# Recognizing an acidic, aromatic surface: a minibinder against a VOC domain-containing protein

A surface that mixes carboxylates with aromatic rings poses two problems for a binder. Charged groups give up water reluctantly unless offered a polar partner, while rings call for a close nonpolar fit. The site considered here, on a VOC domain-containing protein, has both, along with loops whose backbone is open to hydrogen bonding.

Target sequence: MMKNLLGTNLITQIGILVHDVEKTAQAYADFFGVEKPEIYMTDVLEKSQAVYKGEPMPARAKQAFFDFGQLQIELMEPDHNPSTWRDELNTNGEGPHHIAFTIEGMNEKITLMEQKGMKLIQKGEYPGGRYAYLDTFDQLKVMIELLENDKE

Starting minibinder, 83 residues: REFTEEEEREVRRILRRKFLKHIEELRRGYERYKGDPDALREWLKEFMAKYAVHPPFRGQHRSPEFMRIALEVARELVEEARR

Predicted starting complex, target first:
Amino acid sequence: MMKNLLGTNLITQIGILVHDVEKTAQAYADFFGVEKPEIYMTDVLEKSQAVYKGEPMPARAKQAFFDFGQLQIELMEPDHNPSTWRDELNTNGEGPHHIAFTIEGMNEKITLMEQKGMKLIQKGEYPGGRYAYLDTFDQLKVMIELLENDKE
Amino acid sequence: REFTEEEEREVRRILRRKFLKHIEELRRGYERYKGDPDALREWLKEFMAKYAVHPPFRGQHRSPEFMRIALEVARELVEEARR
């Protein structure tokens, strides 16, 4: 059996950066024939413990989630503080930002990826879990996000 | 990170509001699958996806903690509807 770095090949989320999450979430709801989700806000730094490029990250984003079976679509509208979300939106405009994998062993996986030259860009905590974005564009042409659920 | 008490209260509030809007479908599905916990969980995931029911904060594919609460709220509402 082939062993892979992440322990899974199952993509569980695609993240998309937008200028106006209310309008785009409504467009998704209309197109797919589903209810528009409520718009959520990421935690303040005190709760998220978020870090961007090695520094505490006060940036927050509005989020809308669509569950399409095995894969979740996340629409994100970042504030104007520095973050991978704001920087990529400024550089590339609206569109795909990351694909995400739900894994176990966040710190171990980050270490392994950094050993292969893919540096940690941003990480944070949220209710029920944690996330990390790795600098994988040069090698994979898309940003990889790791997601990990808290244990019960 | 663990849910705070305030976060759990908000999750339960949202779940009750969304589930009550679709109480007849919830009741029928819950009764159909309650004898098979795995089937009930999977059905409830699909039900919640259909009606855009999510945690009020960043979440992924029905975290175990969120799903436990969702199952509790579904059971409570179905029991309330029987009275």

All structures and binding changes described here are computational predictions, not experimental observations. Each variant is built on, and compared with, the template, meaning the best design so far. Substitutions are always in the binder, and target residues are identified as such.

## 1. Arg1Leu, Phe3Val, Arg58Met

Under Arg1Leu, Phe3Val and Arg58Met, predicted binding is preserved, and the template stays unchanged. Leu1 gives up a salt bridge to target Asp43 but still rests against target Lys47, Tyr126 and Pro127, the last of which Val3 also touches. In the loop between helices 3 and 4, Met58 forfeits salt bridges to target Glu74 and Glu145. Those ion pairs may do little more than repay their cost in desolvation.

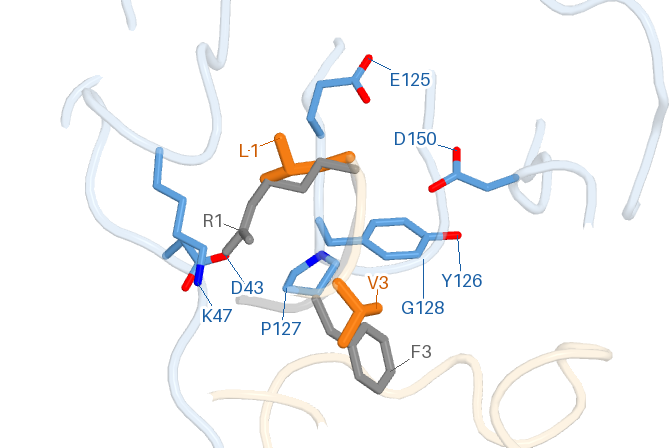
Arg1Leu and Phe3Val beside target Asp43, Lys47 and Pro127, with old side chains gray, new ones orange and target residues blue. Only one of the repeated predictions is pictured each time, with dashes for its possible hydrogen bonds; only those that persist from model to model count as bonds in the text.

## 2. Glu2Phe, Lys18Ile

For Glu2Phe with Lys18Ile, predicted binding goes down. In the template, Glu2 only grazes target Asp150, while Lys18 on helix 1 pairs with target Glu35. Isoleucine cannot make that ion pair, but the variant has no reliable modelled position, so the cause is uncertain.

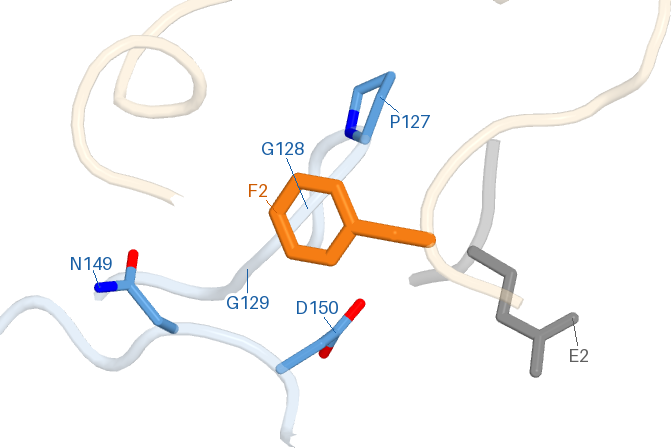
Glu2Phe, laid onto the template's pose, near target Pro127, Asn149 and Asp150.

## 3. Arg1Tyr, His54Arg, Pro56Leu

The Arg1Tyr, His54Arg and Pro56Leu substitutions compromise predicted affinity. Three loop contacts are put at risk together: Arg1 with target Asp43, His54 with the backbone of target Phe65, and Pro56 with target Tyr40. The new complex cannot be placed with confidence, nor the loss assigned to one change.

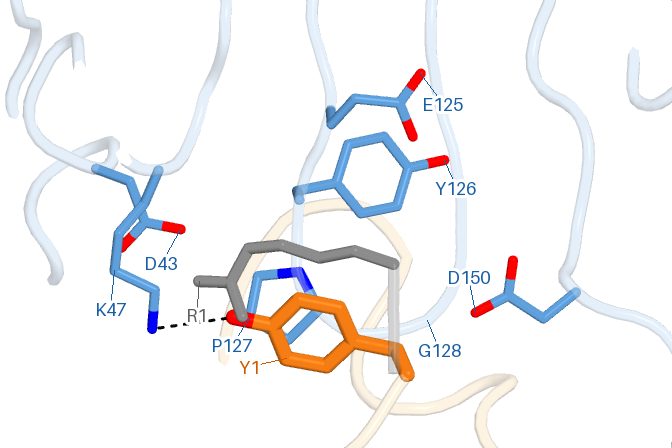
Arg1Tyr with target Asp43, Lys47, Tyr126 and Pro127.

## 4. Arg17Pro, Tyr51Met

The Arg17Pro, Tyr51Met variant is expected to bind worse. The template's Arg17 forms a salt bridge with target Glu38, and Tyr51 on helix 3 lies against target Glu35. Proline removes the charge and, lacking an amide hydrogen, may disturb helix 1, although no dependable pose is available to check this.

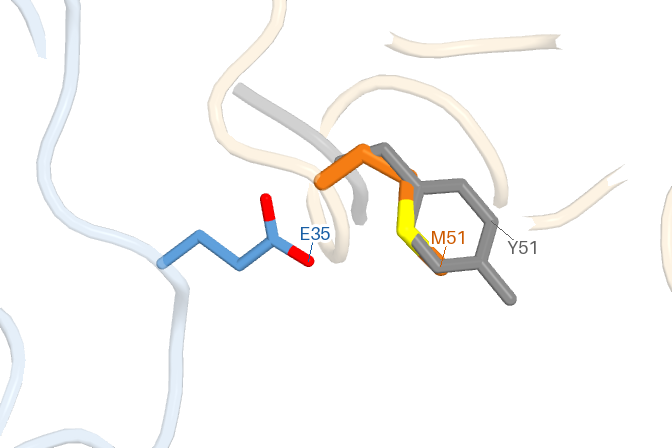
Tyr51Met beside target Glu35.

## 5. Phe3Leu, His61Phe

Modelled binding is preserved under Phe3Leu and His61Phe, and neither is retained. Leu3 still meets target Pro127. Phe61 loses the histidine's hydrogen bonds to the target backbone at Thr12 and Gln72 but fits against target Asp67, Leu71 and Gln72, so packing may compensate for polar contact.

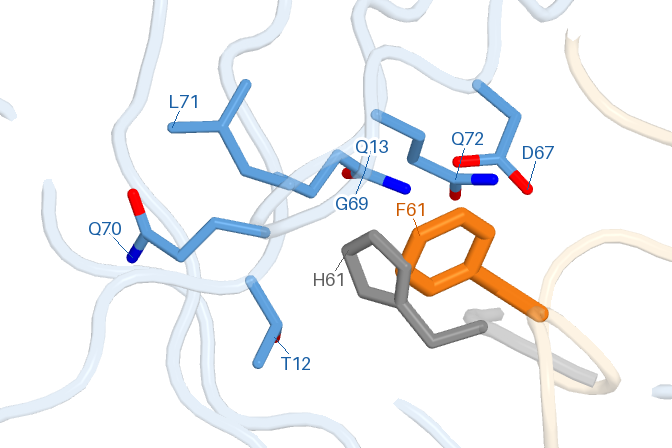
His61Phe among target Thr12, Asp67, Leu71 and Gln72.

## 6. Phe3Ser, Ala52Gly, His61Asn

With Phe3Ser, Ala52Gly and His61Asn, predicted binding stays level, and the template stands. All three smaller loop residues make only glancing contact, and Lys18 loses its salt bridge to target Glu35. The backbone of Lys50, however, gains a hydrogen bond to that glutamate's backbone, possibly offsetting the losses.

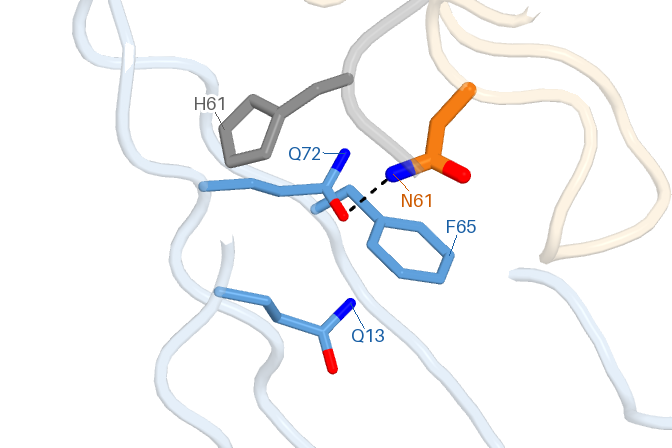
His61Asn, with the old binder laid onto the new pose, near target Gln13, Phe65 and Gln72.

## 7. His54Trp, Phe57Arg

The His54Trp and Phe57Arg substitutions leave computed affinity about the same and are not adopted. Trp54, which also has a ring NH, keeps the hydrogen bond to the backbone of target Phe65. Arg57 leaves target Pro127 and scarcely reaches target Asp43, suggesting that the original ring contact is dispensable here.

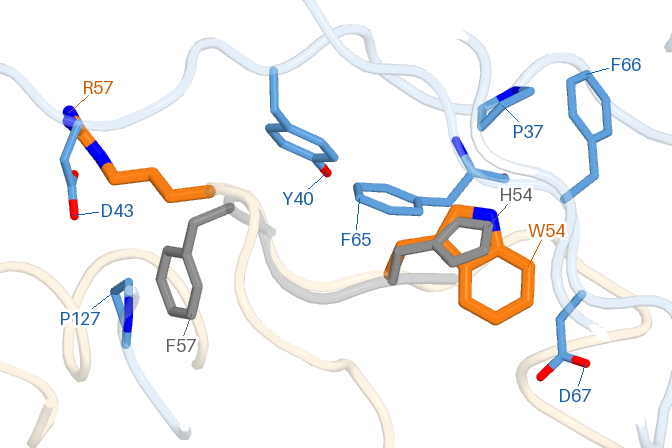
His54Trp and Phe57Arg with target Asp43, Phe65, Asp67 and Pro127.

## 8. Arg1Thr, Ala49Val

The variant carrying Arg1Thr and Ala49Val is predicted to bind less well. Threonine cannot reproduce the salt bridge from Arg1 to target Asp43. Valine, a poorer helix former, replaces an alanine on helix 3 that just brushes target Asp67. Either could matter, but the modelled complex is too uncertain to say.

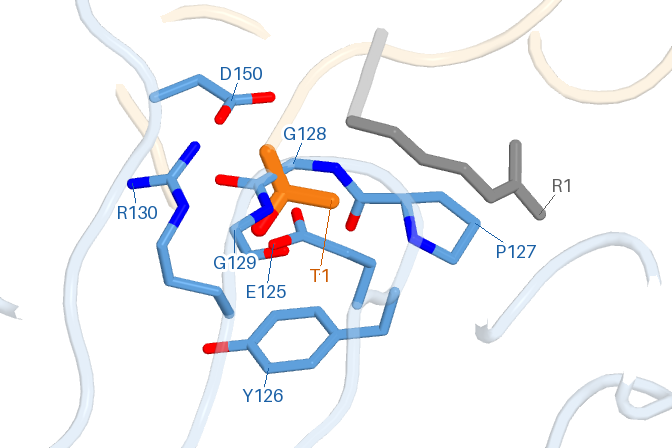
Arg1Thr, laid onto the template's pose, beside target Glu125 through Arg130.

## 9. Arg1Asn, Arg62His

Under Arg1Asn and Arg62His, predicted binding is impaired. Both loop arginines form salt bridges in the template, to target Asp43 and Asp67 respectively. Removing two positive charges may weaken attraction to this acidic surface, though no trustworthy pose emerges and their effects cannot be separated.

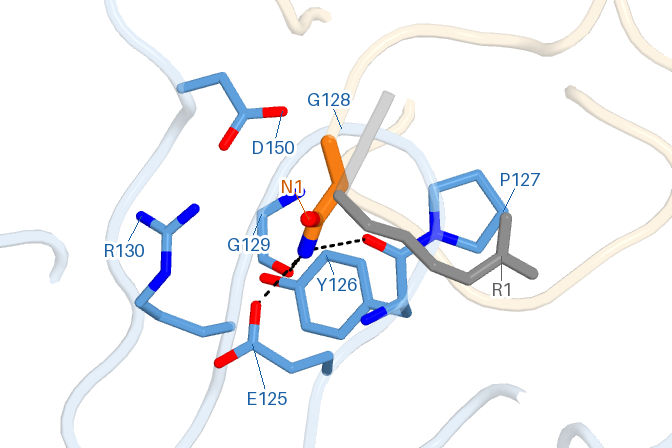
Arg1Asn near target Tyr126, Gly128 and Asp150.

## 10. Glu7Asp, Ala52Gly

For Glu7Asp with Ala52Gly, predicted binding goes up, and this variant becomes the template. On helix 1, the shorter Asp7 keeps contact with target Pro127 but no longer crowds the like charge of target Asp43. With Gly52, the Lys50 backbone bond to target Glu35 again replaces the Lys18 salt bridge. His54 also reaches target Tyr40, and the Gly59 backbone bonds to target Asn149. Since variant 6 carries Gly52 without net benefit, reduced repulsion is a plausible contributor, but neither substitution is tested alone.

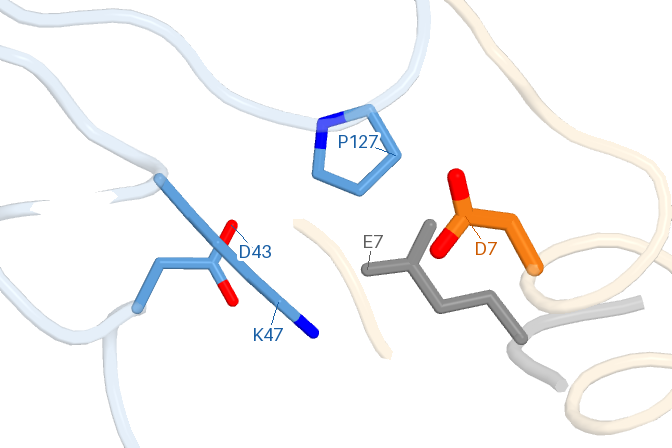
Glu7Asp with target Asp43, Lys47 and Pro127.

## 11. Arg1Tyr, Arg17Tyr

The Arg1Tyr and Arg17Tyr substitutions reduce predicted affinity. Tyr1 packs broadly but offers target Asp43 a hydrogen bond in place of a salt bridge. Tyr17 abandons target Glu38, and Ile14 loses contact with target Tyr40. The cost may lie in lost charge, looser packing of helix 1, or both.

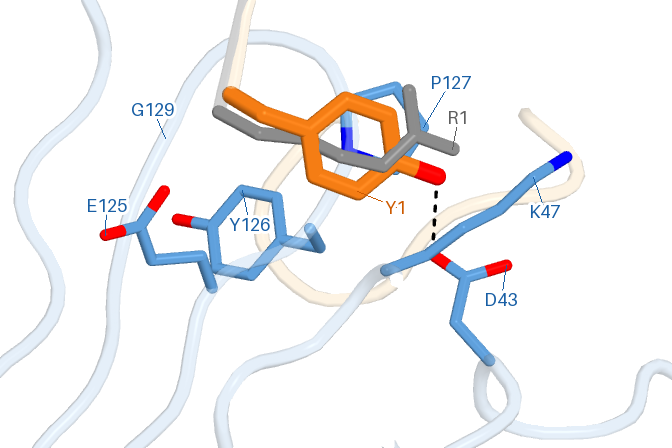
Arg1Tyr beside target Asp43, Lys47, Glu125 and Tyr126.

## 12. Arg1Asn, Glu65Arg

The Arg1Asn, Glu65Arg variant is predicted to bind far better and becomes the template. Arg1 holds a positive charge close to target Lys47. Neutral Asn1 instead hydrogen-bonds to that lysine's backbone, while keeping the main-chain bonds to target Tyr126, Gly128 and Gly129, and Asp7 now forms a salt bridge with the lysine. On helix 4, Arg65 replaces an acid near target Glu152 and engages it through packing and a backbone hydrogen bond.

Asn1 also occurs in variant 9, so its value probably depends on context. Here Asp7 is present, and Arg62 remains to pair with target Asp67.

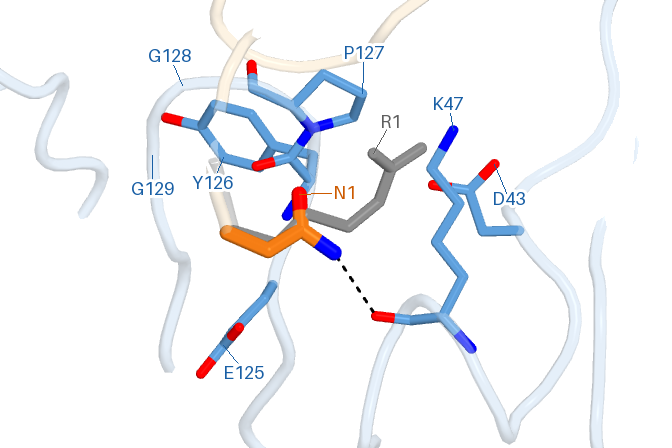
Arg1Asn with target Lys47 and Glu125 through Gly129.

## 13. His54Phe, His61Pro

Computed binding is impaired under His54Phe and His61Pro. Phe54 remains against target Phe65, though its packing with target Tyr40 gives way to a backbone hydrogen bond. Pro61 loses the histidine's hydrogen bond to target Gln72 and its contact with target Asp67. Proline may also constrain the loop unfavorably.

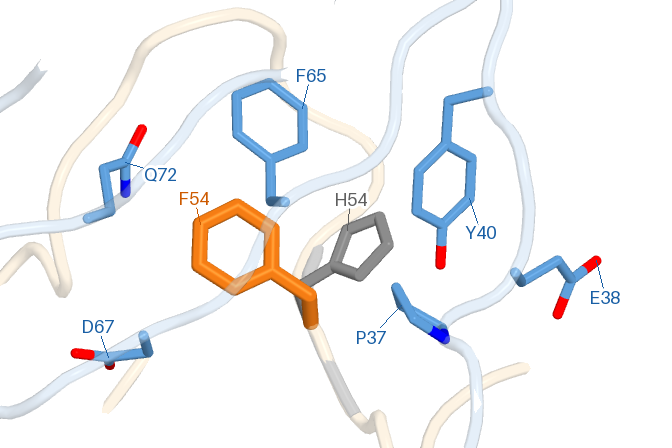
His54Phe among target Tyr40, Phe65 and Asp67.

## 14. Ala49Arg, Lys50Arg, Pro55Thr

With Ala49Arg, Lys50Arg and Pro55Thr, predicted binding rises, and all three enter the template. The contacts hardly change and do not explain the gain: position 49 still touches target Asp67, position 50 keeps its backbone bond to target Glu35, and position 55 stays peripheral. Added positive charge on helix 3 may help at longer range.

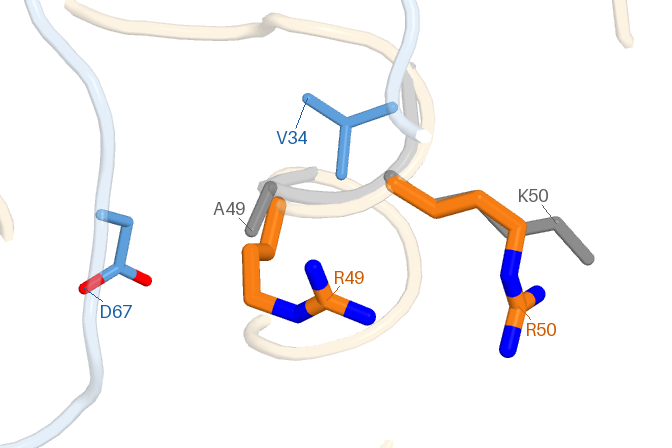
Lys50Arg and Ala49Arg near target Val34 and Asp67.

## 15. Glu2Leu, Ile14Val, Phe57Tyr

The Glu2Leu, Ile14Val and Phe57Tyr substitutions severely compromise predicted affinity. Position 2 remains marginal, and Tyr57 meets target Pro127 as phenylalanine does. The clearest loss is on helix 1, where Val14, one carbon smaller, no longer fits snugly against target Tyr40. That gap is a likely cause, though not an isolated one.

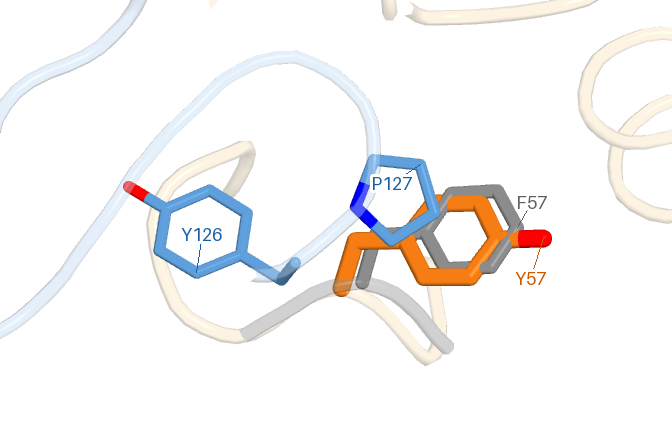
Phe57Tyr beside target Tyr126 and Pro127.

## 16. Lys21Pro, Lys34Arg, Arg58Gly

The Lys21Pro, Lys34Arg, Arg58Gly variant is expected to bind about as well as the template, which is kept. Pro21 drops a salt bridge to target Glu35, and position 34 on helix 2 makes no lasting contact either way. Gly58 surrenders ion pairs with target Glu74 and Glu145 and packing against target Tyr126, Tyr131 and Leu147. New contacts from His61 and Arg62 to target Gly69 scarcely explain such tolerance, which echoes variant 1.

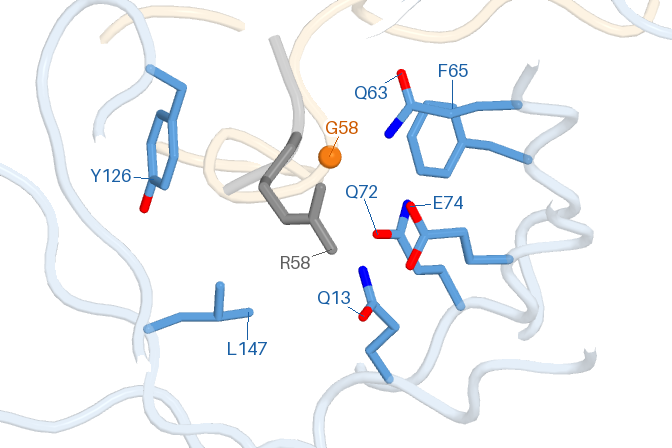
Arg58Gly with target Phe65, Glu74, Tyr126 and Leu147.

## 17. Ile14Met, Pro56Val

Under Ile14Met and Pro56Val, predicted binding is greatly impaired. Both original residues press against target Tyr40, whereas Met14 only skims it and Val56 has no stable contact. The backbone bond from His54 to that tyrosine also disappears, as does the bond from Gln60 to target Gly128. Because both replacements are nonpolar, shape appears to matter beyond hydrophobicity.

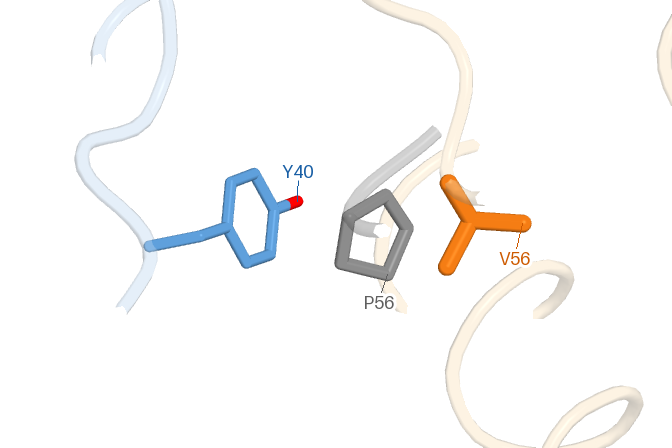
Pro56Val beside target Tyr40.

## What the target asks of a binder

The best design is variant 14, predicted to bind far better than the start, with a confidently modelled interface. It carries Arg1Asn, Glu7Asp, Ala49Arg, Lys50Arg, Ala52Gly, Pro55Thr and Glu65Arg.

Final sequence: NEFTEEDEREVRRILRRKFLKHIEELRRGYERYKGDPDALREWLKEFMRRYGVHTPFRGQHRSPRFMRIALEVARELVEEARR

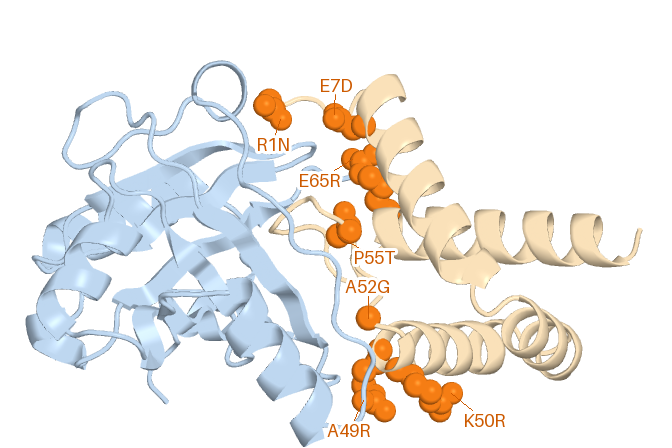
The final complex, with the target pale blue, the binder pale orange and side chains that differ from the start as orange spheres.

The predictions favor close nonpolar packing around target Tyr40, supplied by Ile14 and Pro56; both of the largest losses disturb it. They also favor locally matched charge. Near target Lys47, that means a short acid at position 7 and a neutral, polar residue at position 1, whose backbone bonds to the target's Glu125 to Gly129 stretch. Opposite target Glu38, Asp67 and Glu152, it means arginines at positions 17, 49, 62 and 65. Glycine at 52 accompanies a backbone bond from position 50 to target Glu35.

Positions 3 and 58 appear tolerant, despite the extensive contacts of Arg58, and position 61 accepts histidine, phenylalanine or asparagine. Since every variant combines substitutions, these assignments remain inferences. On that basis, the predictions disfavor proline at 17 or 61, removing together the arginines that pair with target Asp43 and either Glu38 or Asp67, and above all reshaping the side chains that meet target Tyr40.